# Reshaping a minibinder against UPF0102 protein CMI26_00155

The surface that the binder covered on UPF0102 protein CMI26_00155, from an Opitutae bacterium, ran from a largely hydrophobic helix near the N-terminus, across exposed strands, to a polar patch of helix and loops. The 85-residue minibinder lay against it with two helices.

Target sequence: MALKSWLDQTLLQRFIESIYWRIIGLSNDANRAERGRYGEWLSCRFLKGKGYYVLFANWRNPKDRRDEIDLICKDKEVLVFVEVRARSTSSLVSGYDSLTPRKRRALLRACKSYLNQRKQRPKHFRLDIIEVDLPAGTEGKPEIFHHENIALFPHRFH

Starting binder: MSKEEIQKLEIEIHKKQVKLRKNMKKDFNIIYPIVLREYQILAYKYGDKEAKKAVKNLKKIYPVVMQVLPETKIELEARAEYLNQ

Predicted structure:
């Protein structure tokens, strides 16, 4: 009962936020969690505009809640795991090197768990990173940087 | 949990979200015209200033809801095709 109610609220919250953000945008006093959800929302819209299908948002492994994946999408026949990050590093080295070793290990574990739970393992899959640069106030538009096919999986994953 | 149990859970969640979206669409179509009409009466016939703001906001909301409902349907349909594999 609590899980059922929580899931209904999550879809309703996403619906309400999508309406609000389309009309008003991100409020100036948004906290870190809301800014994160807004960045994910922008990323979802960006990917849909590129012709991706979003299969899951904020997937959590039912066997281990530490395993989280921001977005799971399809780009034609390729399953695409997407990590959404704020653009905040001083990076001459963005996208590819923006993940700490700890984050890489956590993401690999989560993606492996997802793949191992499929009745039929997807033949083609990859990791993408989306970096979102959210300007303060009204000075600029959000910017999205999409880095395709980031190395995460060992050469032969089984 | 087994792969079969996980798949069953994923399908159950999906079906509930499909039903939730259908109910949201149905309820919106019933409630929106009634609420808009009530605020229009207050705003137009009785000069209520807050009702005028409500009418303006309700008219902004409608086209956005009409965009979000089909987008949500497309997302759910893509997931349904995926889960059918």

Every structure and binding effect described here was computed, not measured.

## Round 1: M1K and V64I

Binder M1, in the opening loop, grazed target P62 and K63, while V64, in helix 2, nestled against target I19, R22 and I23. After M1K and V64I, the binder was predicted to bind far more loosely, with no reliable placement. Isoleucine may have crowded that site, though neither replacement was tested alone.

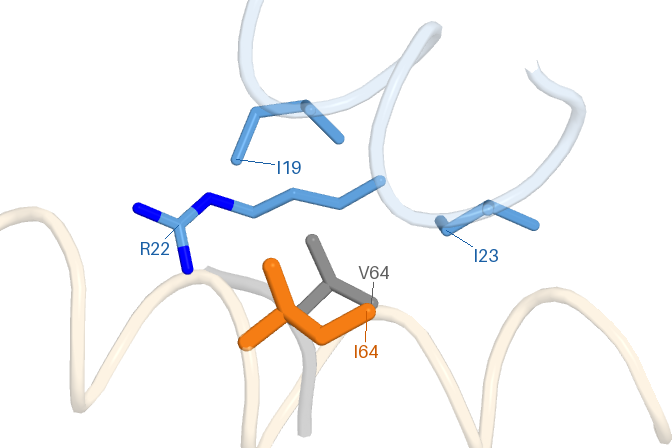
V64I beside target I19, R22 and I23, with the old side chain gray, the new one orange and target residues blue. These views use one predicted model apiece and draw its polar contacts as dashes; the text goes by what most predictions agree on, which may be fewer bonds.

## Round 2: Q17S and Q85E

Q17, in helix 1, rested on target L11, and terminal Q85 brushed target K74. Predicted binding strength for this variant was far lower than for the best design so far. Its position was uncertain, and the modest original contacts did not explain the drop.

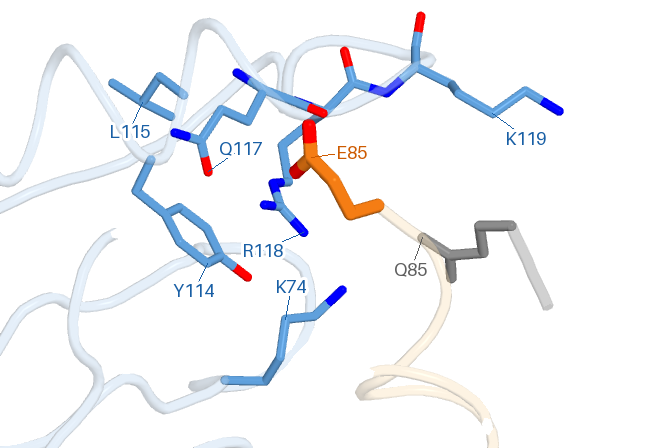
Q85E overlaid on the earlier pose, near target K74, Y114 and R118.

## Round 3: M1N and L9A

M1 and helix 1 residue L9 both lightly touched target P62. The thing to know about M1N with L9A is that it greatly weakened the predicted interaction. No dependable complex emerged, and such faint contacts offered little explanation.

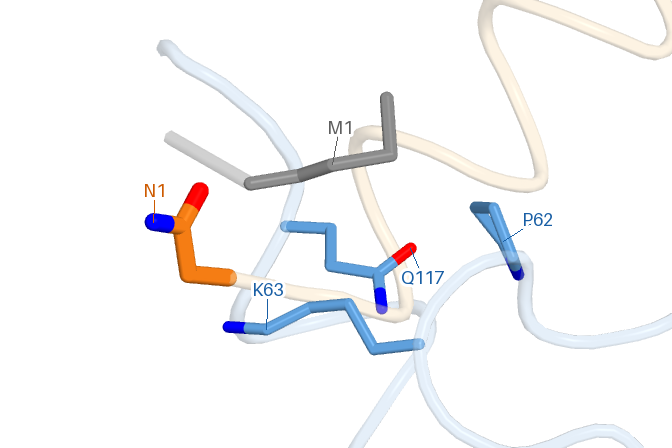
M1N overlaid on the earlier pose, near target P62, K63 and Q117.

## Round 4: E71W

E71, in helix 2, formed a salt bridge with target R22. After E71W, the binder was expected to bind far more loosely and could not be placed with confidence. This lone replacement suggested that R22 favored an acidic partner, or that tryptophan was too bulky here.

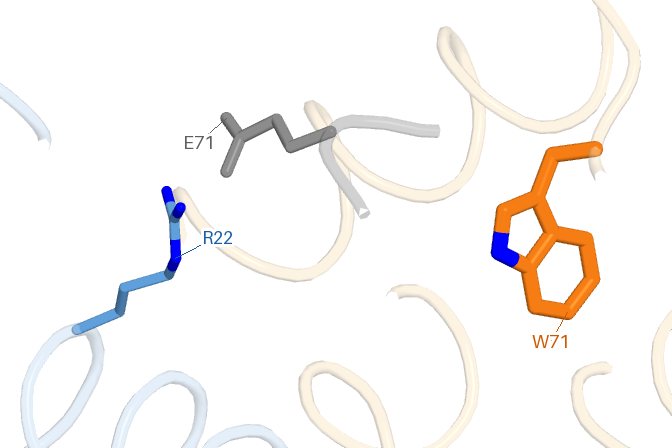
E71W overlaid on the earlier pose, beside target R22.

## Round 5: Q7E, E75K and R79I

Q7, in helix 1, hydrogen-bonded to target K119. In helix 2, E75 formed salt bridges with target R14 and K48, while R79 hydrogen-bonded to the target's L55 backbone and lay against its F56. Computed binding strength seemed far lower than for the best design so far, with no settled pose. Lysine may have repelled the target's positive charges, and isoleucine's side chain could not donate a hydrogen bond.

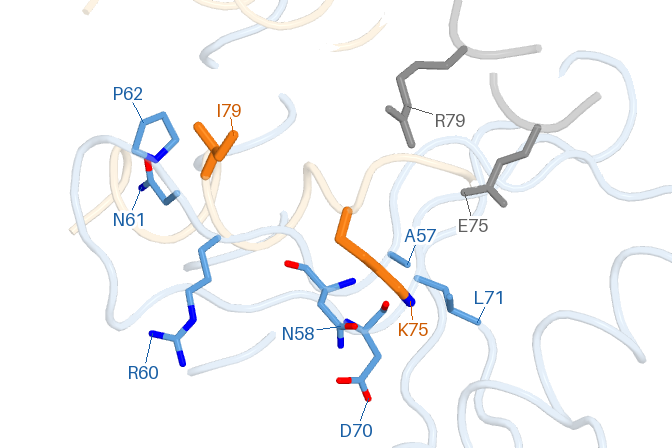
E75K and R79I overlaid on the earlier pose, with target N58, R60 and D70 among the residues drawn.

## Round 6: E75H and R79K

E75 again started with its salt bridges, and R79 with its bond to the target backbone. The pair strengthened the predicted interaction and was carried forward.

H75 gave up the salt bridges to lie against target K48 and Y53. K79 kept the backbone bond and leaned on target L55 as well as F56. Closer packing along the strand may have outweighed the lost charge pairing, although the credit could not be divided.

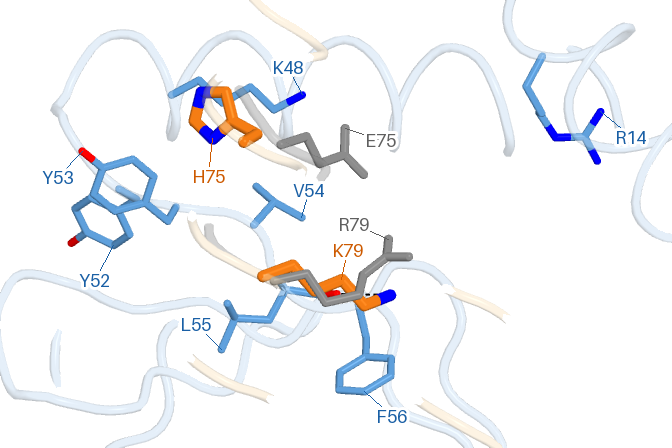
E75H and R79K with target R14, K48, Y53, L55 and F56.

## Round 7: Q67M, L69F and Y82H

In helix 2, Q67 skimmed target R22, L69 touched target F15, and Y82 rested on target L55 and L79 while hydrogen-bonding to Y114. After these replacements, the modelled binder likely bound far more loosely, without a credible pose. The shorter histidine may have missed tyrosine's contacts, but its effect was not isolated.

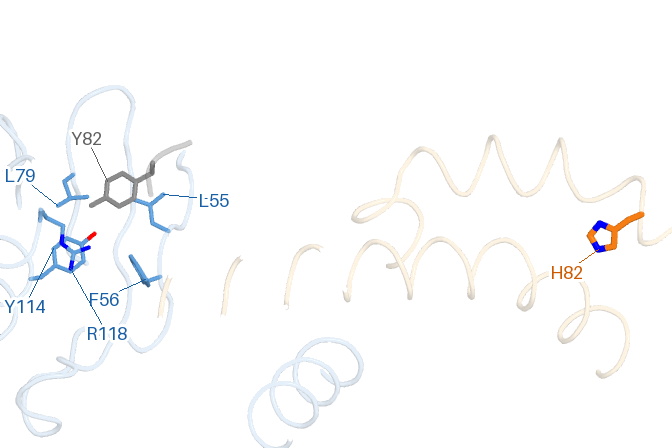
Y82H overlaid on the earlier pose, near target L55, L79 and Y114.

## Round 8: K3P

K3, at the start of helix 1, lay against target Q117 and K119. Predicted binding strength for K3P was higher than for the best design so far, and proline stayed.

P3 touched only Q117. Elsewhere, binder K60 reached target I23, while Q7 lost its hydrogen bond. Proline fits well in a helix's first turn, and may also have helped by removing a positive charge near target K119.

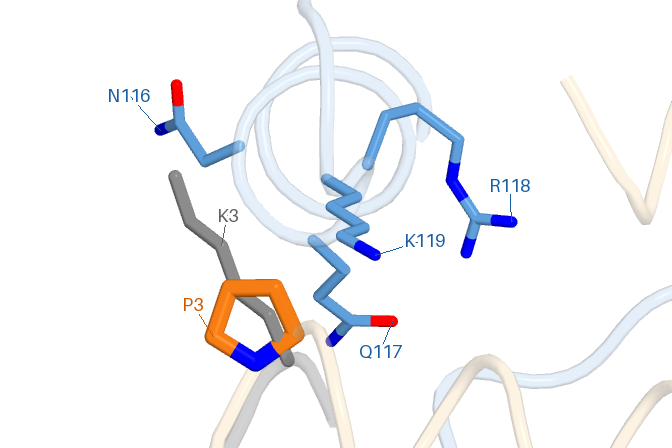
K3P beside target N116, Q117, R118 and K119.

## Round 9: E4S, I6L and H75D

In helix 1, E4 grazed target K119 and I6 met target Q117; H75 lay against target K48 and Y53. Together, the replacements weakened the predicted interaction and were dropped.

S4 and L6 kept similar contacts. D75 formed a salt bridge with K48 but left Y53, hinting again that packing mattered more here than charge pairing.

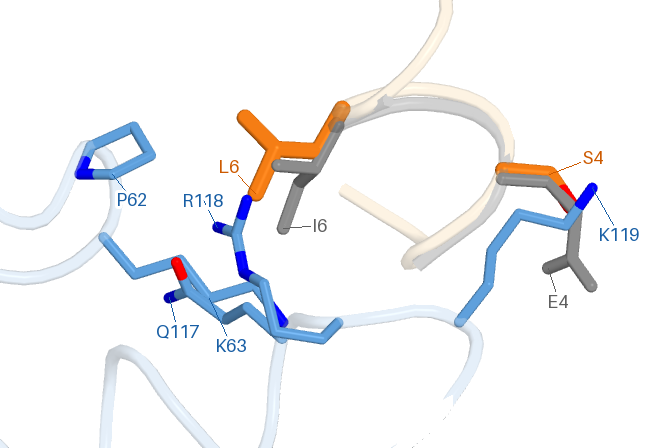
I6L and E4S near target P62, K63, Q117 and K119.

## Round 10: P3E and Y82A

P3 touched target Q117, and Y82 bridged target L55, L79 and Y114. After P3E and Y82A, the binder was expected to bind far more loosely, and its placement was unresolved. Losing tyrosine's ring and hydroxyl was a plausible cause, as was losing the helpful proline.

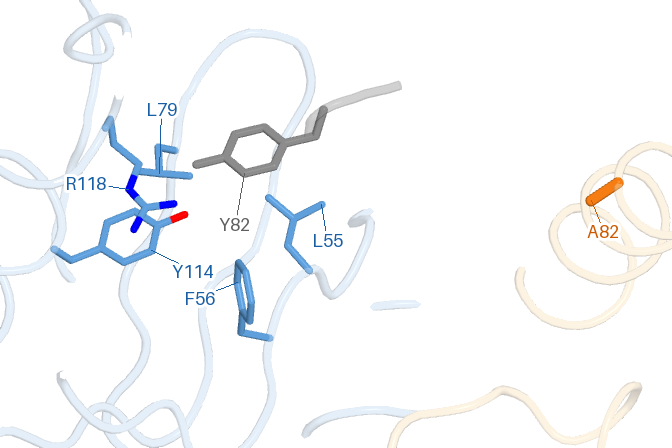
Y82A overlaid on the earlier pose, near target L55, L79 and Y114.

## Round 11: R21Y and I61L

R21, in helix 1, had no consistent partner, while I61, in helix 2, sat against target I19 and I23. Computed binding strength seemed far lower than for the best design so far.

Y21 merely brushed target L11, and L61 only grazed I19 and I23. Binder H75 shifted off target K48 and Y53, and K79 lost its backbone bond. Leucine's different branching may have spoiled the fit, though tyrosine could also have contributed.

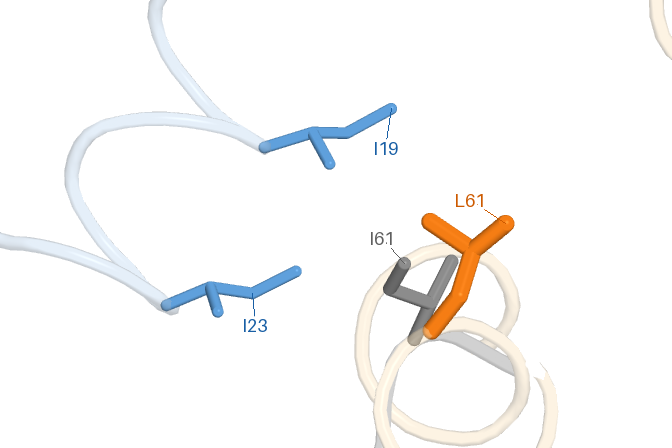
I61L beside target I19 and I23.

## Round 12: K60M, L69F and K79L

In helix 2, K60 touched target I23, L69 met target F15, and K79 hydrogen-bonded to the target's L55 backbone. This combination greatly weakened the predicted interaction, leaving no trustworthy pose. Leucine's side chain could not supply that bond, one possible reason for the decline.

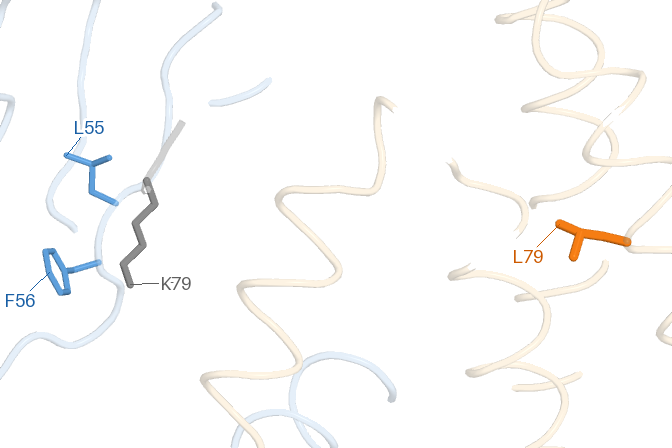
K79L overlaid on the earlier pose, beside target L55 and F56.

## Round 13: P3W

P3 rested on target Q117. After P3W, the binder was predicted to bind far more loosely, with no clear docking position. The large ring probably fitted poorly beside this polar patch, and any benefit proline gave the helix was gone.

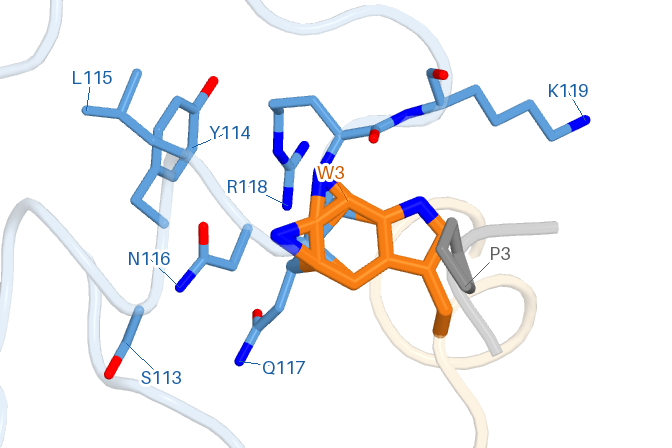
P3W near target N116, Q117, R118 and K119.

## Round 14: Q17D, R21L and L69F

Q17 touched target L11, R21 lacked a stable partner, and L69 lay against target F15. Predicted binding strength was higher than for the best design so far, and all three replacements were kept.

D17 stayed on L11, while L21 joined F69 against F15. Binder I74 reached target Y53, and H75 gained a hydrogen bond to the target's V54 backbone. Better hydrophobic cover of F15 was a likely reason. L69F had also appeared in two much poorer variants, so its own contribution remained unclear.

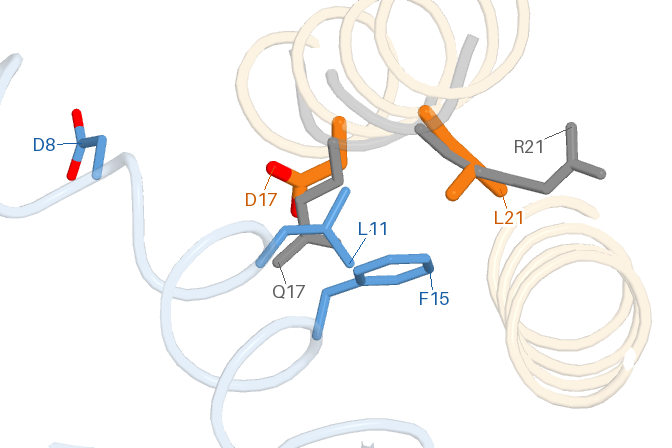
Q17D and R21L beside target D8, L11 and F15.

## Round 15: Q7W and H75Y

Q7 now only skimmed target K119, while H75 contacted target K48, Y53 and the V54 backbone. The thing to know about this pair is that it sharply weakened the modelled interaction. No convincing arrangement was found, perhaps because one or both larger side chains did not fit.

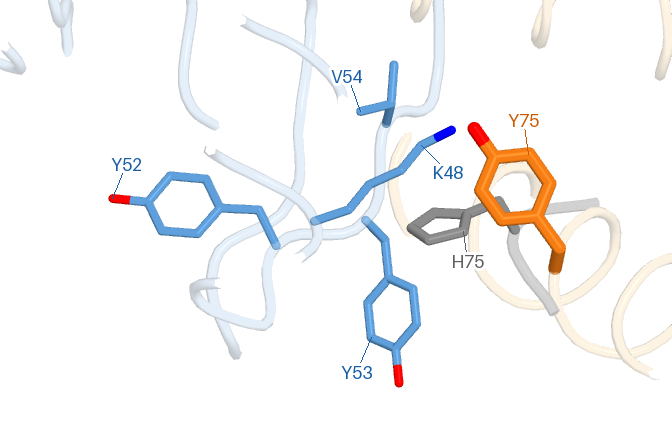
H75Y overlaid on the earlier pose, near target K48, Y53 and V54.

## Round 16: E10D, M24I and K79Y

In helix 1, E10 touched target F56 and formed a salt bridge with target R118, while M24 covered target L12 and F15. K79 bonded to the target's L55 backbone. After these replacements, the binder was predicted to bind far more loosely.

D10 had no lasting contact, I24 kept only F15, and Y79 kept only F56. Shorter reach at positions 10 and 24 and the missing backbone bond could each have contributed.

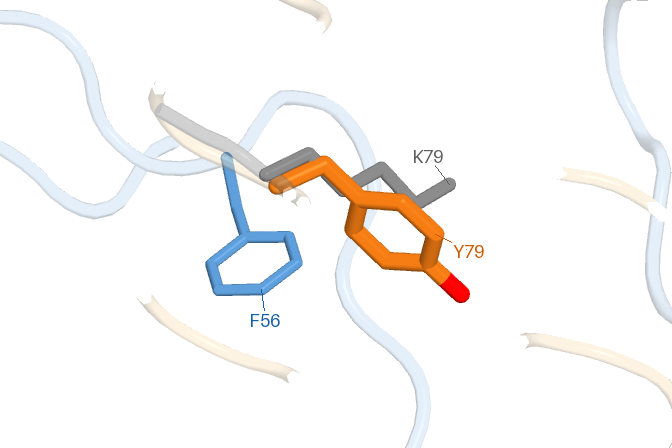
K79Y beside target F56, with the old binder laid onto the new pose.

## What this target wants from a binder

The best design came from round 14 and carried K3P, Q17D, R21L, L69F, E75H and R79K. It had a confidently modelled interface and was predicted to bind far better than the starting design.

Final binder: MSPEEIQKLEIEIHKKDVKLLKNMKKDFNIIYPIVLREYQILAYKYGDKEAKKAVKNLKKIYPVVMQVFPETKIHLEAKAEYLNQ

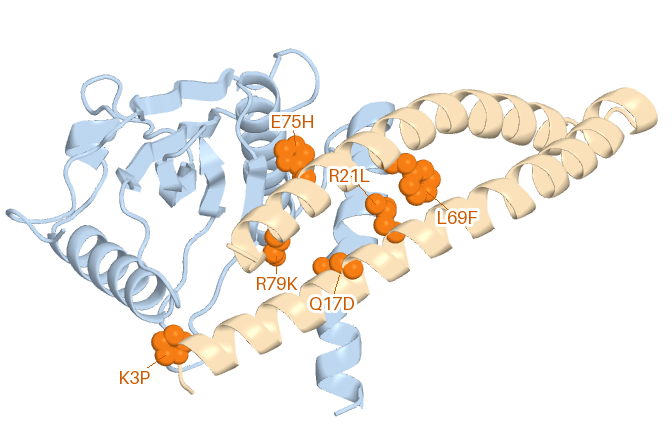
The whole final complex, with the target pale blue, the binder pale orange and side chains that differ from the start as orange spheres.

The predictions favored closely fitted hydrophobic side chains along the target's N-terminal helix: binder L21, M24, V68 and F69 around target F15, and I61, V64 and V65 over target I19 and I23. Along the strands, they favored histidine at binder position 75, a long hydrogen-bond donor such as lysine at 79, and tyrosine at 82. Glutamates at 10 and 71 paired with target R118 and R22, and proline suited position 3.

The clearest things to avoid were tryptophans at 3 and 71, each tested alone. Less certainly, since other replacements came with them, the predictions disfavored shortening E10 or Y82, reshaping I61 or V64, trading H75 for a charged or larger residue, and placing a hydrophobic or aromatic side chain at 79.